The starting design was an antibody Fv modelled against the Rieske iron-sulfur subunit of the cytochrome bc1 complex.

Target sequence: MTTRATRRTVLLASGAVALAVGCGSEDGGAGTPSDTAEGGGTPGQELLPVADVPVGGGRVLQAEEIVVTQPEEGEFKAFSAVCTHQRCLVSEVADGTINCPCHGSRFRVADGSVERGPATRPLPEERITVDGNTVRRA

Starting design: VH: QVQLQQPGAELVKPGASVKLSCKASGYTFDDSDSHWVKQRPGRGLEWIGRIHFLTDDIAYNEKFKSKATLQVDKPSSTAYMQLSSLTSEDSAVYYCARTASPEYYGFGYWGQGTTLTVSS VL: QAVVTQESALTTSPGETVTLTCRSSTGAVTRINYANWVQEKPDHLFTGLIGGTSNRIPGVPARFSGSLIGDKAALTITGGQTEDEAIYFCALMYKRFWVFGGGTKLTVL

Folding the sequences together gives this model.
């Protein structure tokens, strides 16, 4: 019953994670429509150890432009780290939100939805898998 | 063509306050930041702070937090910086700078600066 | 408090490529520092060149490019010209606050 859960549960548990891999909605980039998901990284790329993702929090991976969250223990999600307001990179995850330093937008760790503007659109979801003790780009 | 117009000079007495202005023309996007920068002779540039025209979100350099107050007036496309309790240390050239495009956070367009002289 | 360090002076010749660097005291410069490059010409004439590490401000000549090289932000002038003689400042953002470097005086001989 639980044997299939480790690698696929992260995708299923997030529901919205079905949004896909490298959903480089062009709106999630530098504000130009040409920012596509095709530059969203290499499938299978190791992102970080599971142990490095705080429960109820997350970790921003600057080079990969991805934020990985753990809203509840064992539930992992990922979003573009590119703020939907003016394409600044989010810099921290604190107190249940993913925080953009430029103008103070905040996004919820659970689903990337806007908690505080000026951003009006959620962070695009990124597809990930959990392979043993490692979070990987799907 | 974007121009940021600042008064060329201001002469004020110690202990007074002054309100410096920066009026944009040819600039149509208001989801942008207005920055203020201090330059003294032989010293580099010091970032004072910025204010976002649309949201009024403000960030200050801690060094200037009790010295400067930033404001904007959207109808006139004008940013203001008030400097209080002036001393000779406040004598400098003060620049405003604006974000050049919606995609790039930073210092795209610059005014020519206001030379502030604090002298008794 | 973060300190941003640049070469104090560099000399180049017309047609040559020169690279200016911008170092952070807090560690490697990355895209979250939004490196900006600004040119100051005589009589306090400031012009933005590069924002967001590598994005050229509209109207800036293509010979100016921004990048990250190693742990630093860099401004590269490819095929420099005599009118490029100026002082070049970088600025790095730390969360919500900006710090300017001391500026690099570029001489074109």
């Amino acid at each position: 019953m639980t044997t299939r859960a480790t690698r696929r549960t992260v995708l299923l548990a997030s529901g919205a994670v079905a949004l896909a891999v490298g959903c480089g909605s062009e709106d999630g980039g530098a504000g130009t429509p040409s920012d596509t998901a095709e530059g969203g990284g290499t499938p299978g790329q190791e992102l970080l150890p599971v142990a490095d993702v705080p429960v109820g929090g997350g970790r921003v991976l600057q080079a990969e432009e991805i934020v990985v969250t753990q809203p509840e223990e064992g539930e992992f999600k990922a979003f573009s780290a590119v703020c939907t307001h003016q394409r600044c990179l989010v810099s921290e995850v604190a107190d249940g939100t993913i925080n953009c330093p430029c103008h103070g937008s905040r996004f919820r760790v659970a689903d990337g939805s806007v908690e505080r503007g000026p951003a009006t659109r959620p962070l695009p979801e990124e597809r990930i898998t959990v392979d043993g003790n490692t979070v990987r780009r799907a | 063509q974007v121009q940021l117009q600042q008064p060329g000079a201001e002469l004020v007495k110690p202990g007074a306050s002054v309100k410096l202005s920066c009026k944009a023309s040819g600039y149509t996007f208001d989801d942008s930041d207005s920055h203020w920068v201090k330059q003294r002779p032989g010293r580099g540039l010091e970032w004072i702070g910025r204010i976002h025209f649309l949201t009024d979100d403000i960030a200050y350099n801690e060094k200037f937090k009790s010295k400067a107050t930033l404001q904007v007036d959207k109808p006139s496309s004008t940013a203001y910086m008030q400097l209080s309790s002036l001393t000779s240390e406040d004598s400098a050239v003060y620049y405003c700078a604006r974000t050049a495009s919606p995609e790039y956070y930073g210092f795209g367009y610059w005014g020519q600066g206001t030379t502030l002289t604090v002298s008794s | 408090q973060a300190v941003v360090t640049q070469e104090s002076a560099l000399t180049t010749s017309p047609g040559e490529t020169v690279t200016l660097t911008c170092r952070s005291s807090t560690g490697a410069v990355t895209r979250i520092n939004y490196a900006n490059w600004v040119q100051e010409k005589p009589d306090h004439l400031f012009t933005g060149l590069i924002g967001g590490t590598s994005n050229r401000i509209p109207g800036v000549p293509a010979r100016f490019s921004g990048s990250l090289i190693g742990d630093k932000a860099a401004l590269t002038i490819t095929g420099g010209q005599t009118e490029d003689e100026a002082i070049y400042f970088c600025a790095l953002m730390y969360k919500r606050f900006w710090v300017f470097g001391g500026g690099t005086k570029l001489t074109v001989l």

Binder residues carry H: (heavy) or L: (light), target residues have no prefix, and numbering is sequential along each chain. The Fv sat mainly across two target loops, H85 to V90 and P101 to H103. H:Y105 and L:Y34 lay against C88 and C102, H:D31 and H:D33 hydrogen-bonded to H85 and H103 respectively, and L:R31 formed a salt bridge with E65. All structures and outcomes here came from comparing computed models, with nothing measured. Each mutant was built on, and judged against, the best design so far, called the working design.

With H:Y105W and L:Y34E, the predicted interaction with the target suffered. Both tyrosines had covered C88 and C102, with H:Y105 also touching H103 and L:Y34 hydrogen-bonding to the L89 backbone. The mutant could not be placed reliably, so disruption of that aromatic cover is only a plausible cause.

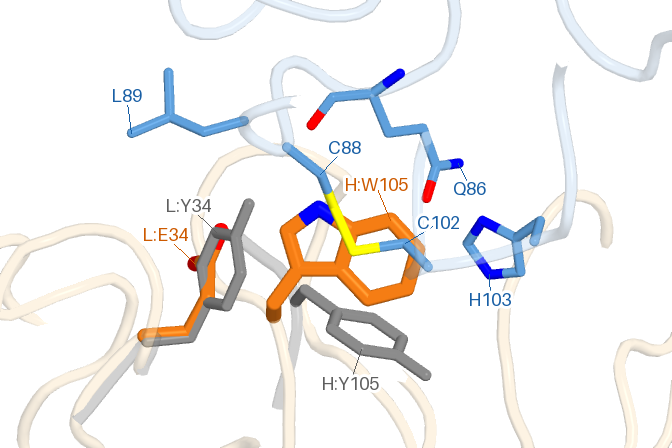
H:Y105W and L:Y34E overlaid on the earlier pose near C88, L89, C102 and H103, with old side chains gray, new ones orange and target residues blue. The close-ups each come from a single predicted structure, whose polar contacts are dashed; the discussion ignores those that don't recur across predictions.

H:H52D with L:K95S appeared detrimental to modelled binding. H:H52, in CDR-H2, had rested on H103, while L:K95, in CDR-L3, only grazed P101. No dependable pose emerged, but a short, charged aspartate may be a poor substitute for a ring against H103.

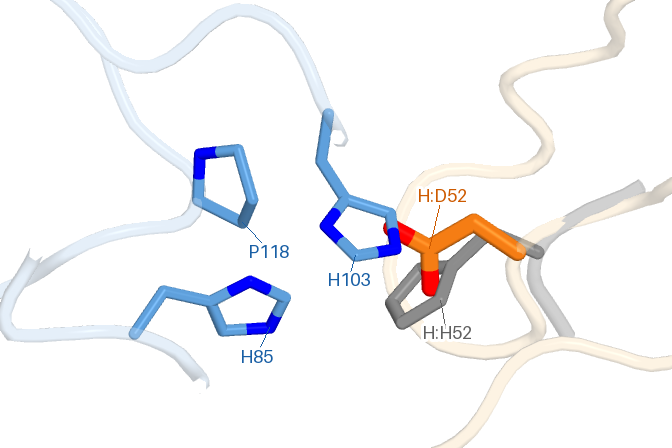
H:H52D beside H85, H103 and P118.

H:H52L with L:K95W was predicted to enhance affinity over the starting design, and became the working design. The leucine kept the H103 contact, and the tryptophan spread over E92, N99 and P101. The pose shifted, bringing H:P102 onto Q86 and L:I32 from L89 to S91, while H:T55 left P118. The extra packing may have helped, though neither mutation was tested alone.

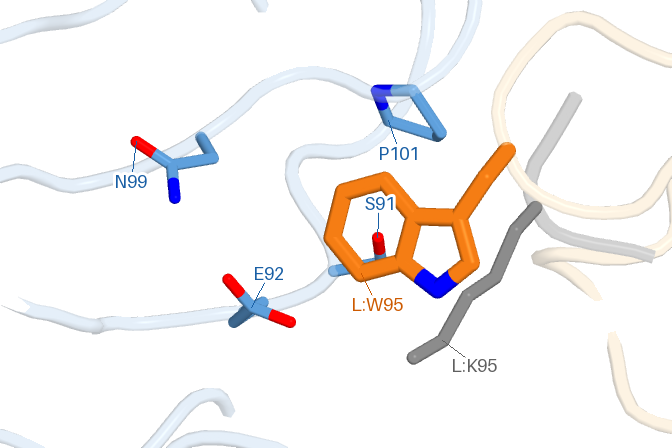
L:K95W with S91, E92, N99 and P101.

The computed interaction between the target and the H:L52Y, L:I32V mutant was essentially unaffected, so neither mutation was kept. The tyrosine reached H85 and P118 as well as H103, and the CDR-L1 valine touched L89 instead of S91. In the shifted pose, however, L:Y34 came off C102 and L:M93 off P101, so gains and losses may have cancelled.

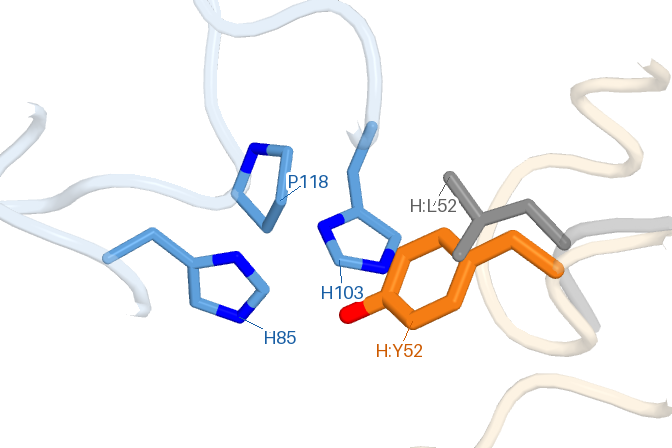
H:L52Y near H85, H103 and P118, with the old binder overlaid on the new pose.

H:D31Y alone appeared severely detrimental to predicted binding. This CDR-H1 aspartate had hydrogen-bonded to H85 and Q86, and also held Q86 through its backbone. The mutant had no trustworthy pose; a bulky ring probably could not fit where the small carboxylate had.

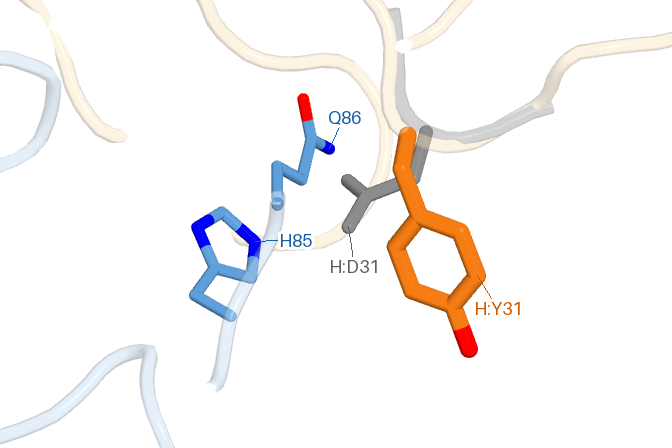
H:D31Y overlaid on the earlier pose beside H85 and Q86.

H:D33N with H:L52P was predicted to reduce affinity relative to the working design. The CDR-H1 asparagine bonded to the C102 backbone instead of H103, and the proline scarcely reached H103. H:Y105 also lost its packing there. Loosening the hold on that histidine seemingly outweighed gains such as a salt bridge from H:D56 to R116.

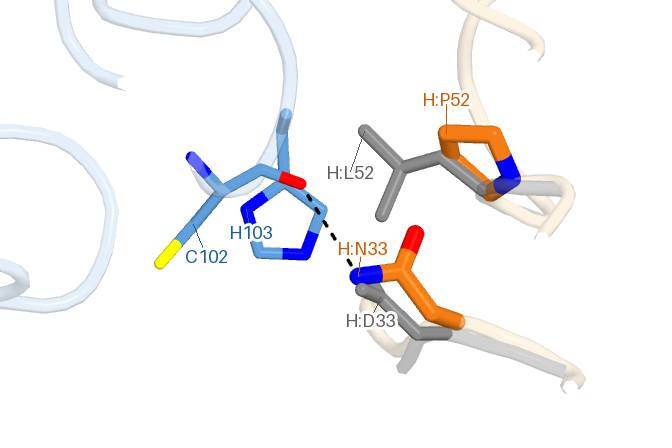
H:D33N and H:L52P near C102 and H103, with the old binder overlaid on the new pose.

The modelled interaction benefited from L:R96Q, which was carried forward. The CDR-L3 arginine had sat close to another positive charge, R116. Glutamine kept the backbone-to-backbone hydrogen bond with P101 and added packing against H103, so the gain likely reflected less repulsion, a closer fit, or both.

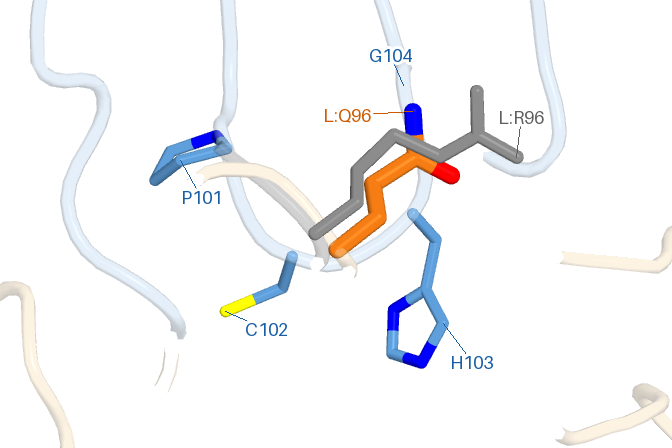
L:R96Q alongside P101, C102, H103 and G104.

L:R31Q appeared harmful to computed binding. The CDR-L1 arginine had paired with E65 and leaned on L89, whereas glutamine lost the salt bridge and only brushed L89. This single change suggests that arginine's charge and reach were useful here.

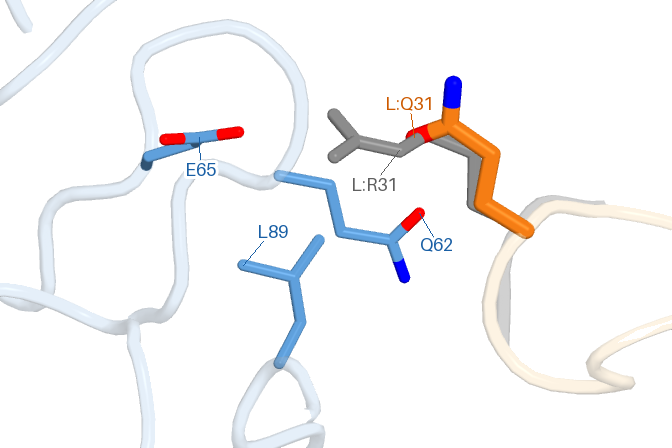
L:R31Q with Q62, E65 and L89.

H:F107M with L:I32V was predicted to enhance affinity, and both joined the working design. Neither residue at H:107, in CDR-H3, made steady contact with the target, and the valine sat on S91 as isoleucine had. The pose shifted, but the contacts do not explain the gain.

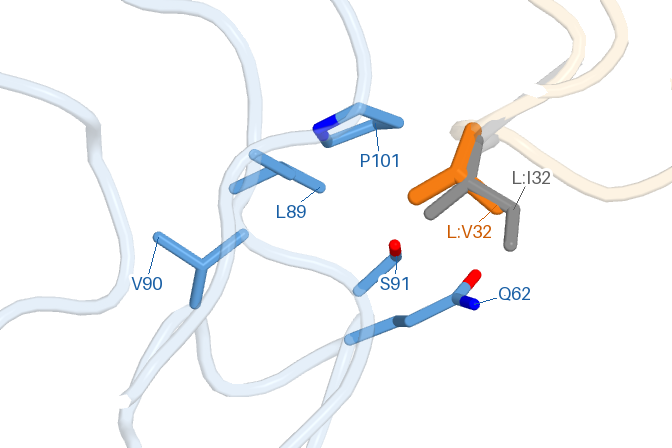
L:I32V near L89, V90 and S91, with the old binder overlaid on the new pose.

With H:S32K and L:Y34D, the predicted interaction suffered badly. In CDR-H1, the lysine lost the serine's faint contact with Q86. The aspartate gave up the tyrosine's packing on C88 and C102 and its bond to the L89 backbone, engaging Q86 in a different pose. Both acidic replacements of L:Y34 thus accompanied losses, though each came with another mutation.

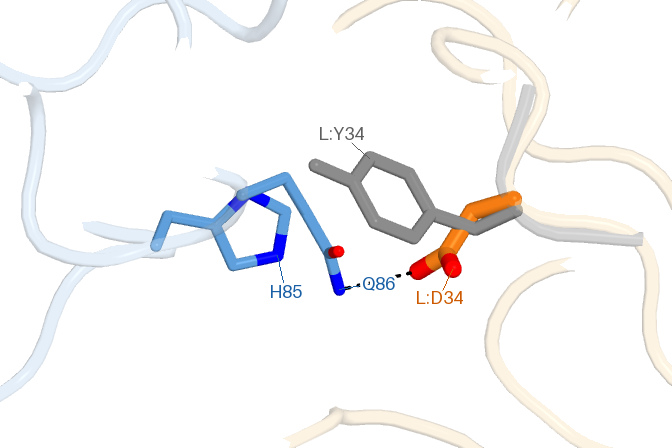
L:Y34D near H85 and Q86, with the old binder overlaid on the new pose.

H:R50I with L:V32M appeared strongly detrimental to modelled binding. H:R50, in CDR-H2, had been in light contact with C102 and H103, and L:V32 had rested on S91. Without a reliable pose for the mutant, the cause is unclear: losing the arginine's polar group and crowding by the longer methionine are both possible.

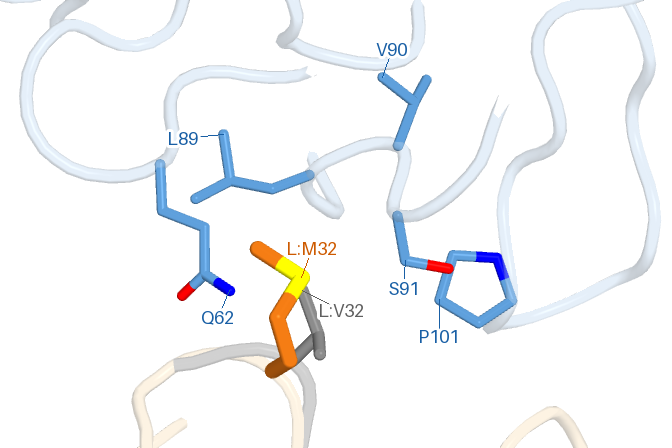
L:V32M among Q62, L89, V90, S91 and P101.

H:D56G with L:W95N was expected to raise affinity over the working design, and both were kept. Position H:56, in CDR-H2, had no stable target contact before or after. The asparagine merely skimmed C100 and P101, where tryptophan had covered those plus E92 and N99. The pose shifted and the contacts leave the gain unexplained, but the large ring was evidently dispensable in this combination.

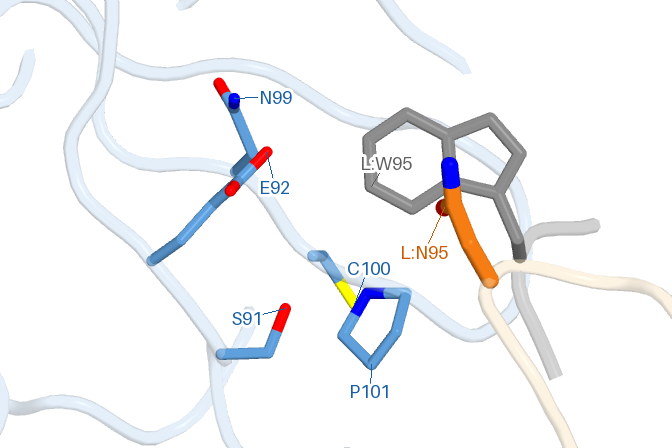
L:W95N with E92, N99, C100 and P101.

The computed interaction between the target and the H:L54E mutant benefited, and this became the working design. The CDR-H2 leucine had made no lasting contact, while glutamate hydrogen-bonded to H85, which H:D31 released. As the pose adjusted, H:E103 gained a salt bridge with R87, so part of the benefit may have been indirect.

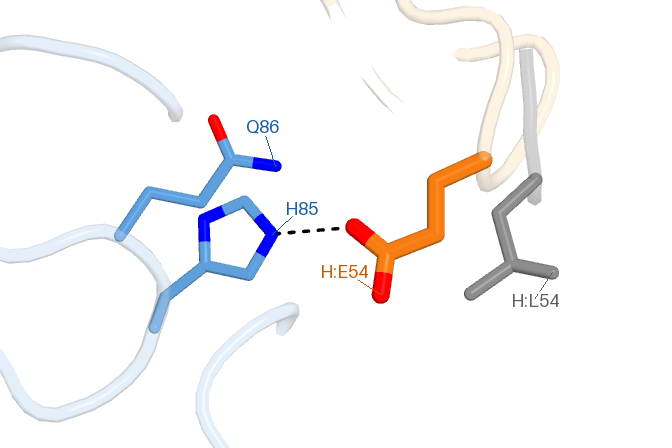
H:L54E beside H85 and Q86.

L:R31G with L:Q96R appeared highly detrimental to predicted binding. Glycine gave up the E65 salt bridge, the L89 packing and the hydrogen bonds to Q62. The restored arginine lost glutamine's P101 backbone bond and H103 packing, and H:E103 parted from R87. This agreed with the earlier single mutations at both positions.

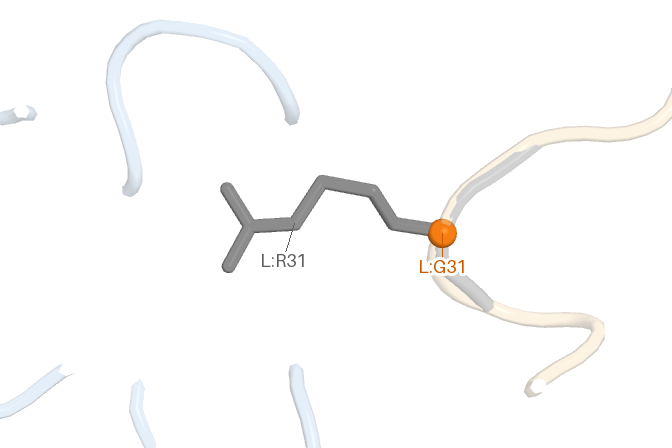
L:R31G with the old binder overlaid on the new pose and no target residue near enough to draw.

L:Y34Q with L:Q96S was predicted to reduce affinity compared with the working design. L:Q34 still touched C88 but lost C102 and the L89 backbone bond. The serine added bonds to the P101 and C102 backbones but no longer lay against H103, and the bonds from H:E54 to H85 and H:Y105 to H103 disappeared. The new polar contacts apparently did not make up for those losses.

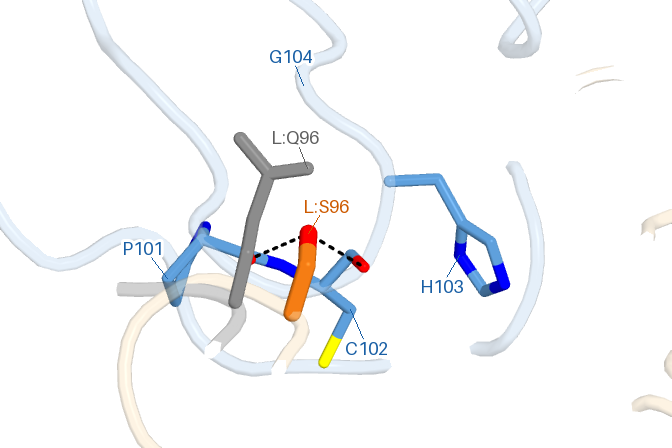
L:Q96S alongside P101, C102, H103 and G104.

The best design overall carried H:H52L, H:L54E, H:D56G, H:F107M, L:I32V, L:K95N and L:R96Q. It had a confidently modelled interface and was predicted to bind far better than the start.

Final design: VH: QVQLQQPGAELVKPGASVKLSCKASGYTFDDSDSHWVKQRPGRGLEWIGRILFETGDIAYNEKFKSKATLQVDKPSSTAYMQLSSLTSEDSAVYYCARTASPEYYGMGYWGQGTTLTVSS VL: QAVVTQESALTTSPGETVTLTCRSSTGAVTRVNYANWVQEKPDHLFTGLIGGTSNRIPGVPARFSGSLIGDKAALTITGGQTEDEAIYFCALMYNQFWVFGGGTKLTVL

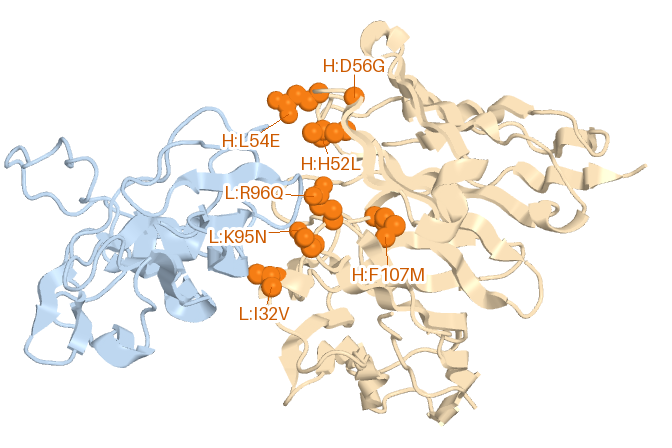
The whole final complex, with the target pale blue, the binder pale orange and side chains that differ from the start as orange spheres.

For this target, the predictions favor a core of tyrosines at H:105 and L:34 over C88 and C102, with H103 surrounded by H:D33, H:Y105, L:Q96 and a packing side chain at H:52. Leucine served there, and tyrosine seemed tolerated. Around that core, they favor polar partners matched to the target: a small aspartate at H:31 beside Q86, glutamate at H:54 for H85, H:E103 opposite R87, and arginine at L:31 for E65 and Q62. The clearest evidence, from single mutations, supports glutamate at H:54 and argues against a bulky ring at H:31, removing the arginine at L:31, or placing one at L:96 near R116. Paired mutations suggest more tentatively keeping L:Y34 and H:R50, and avoiding aspartate or proline at H:52 and methionine at L:32.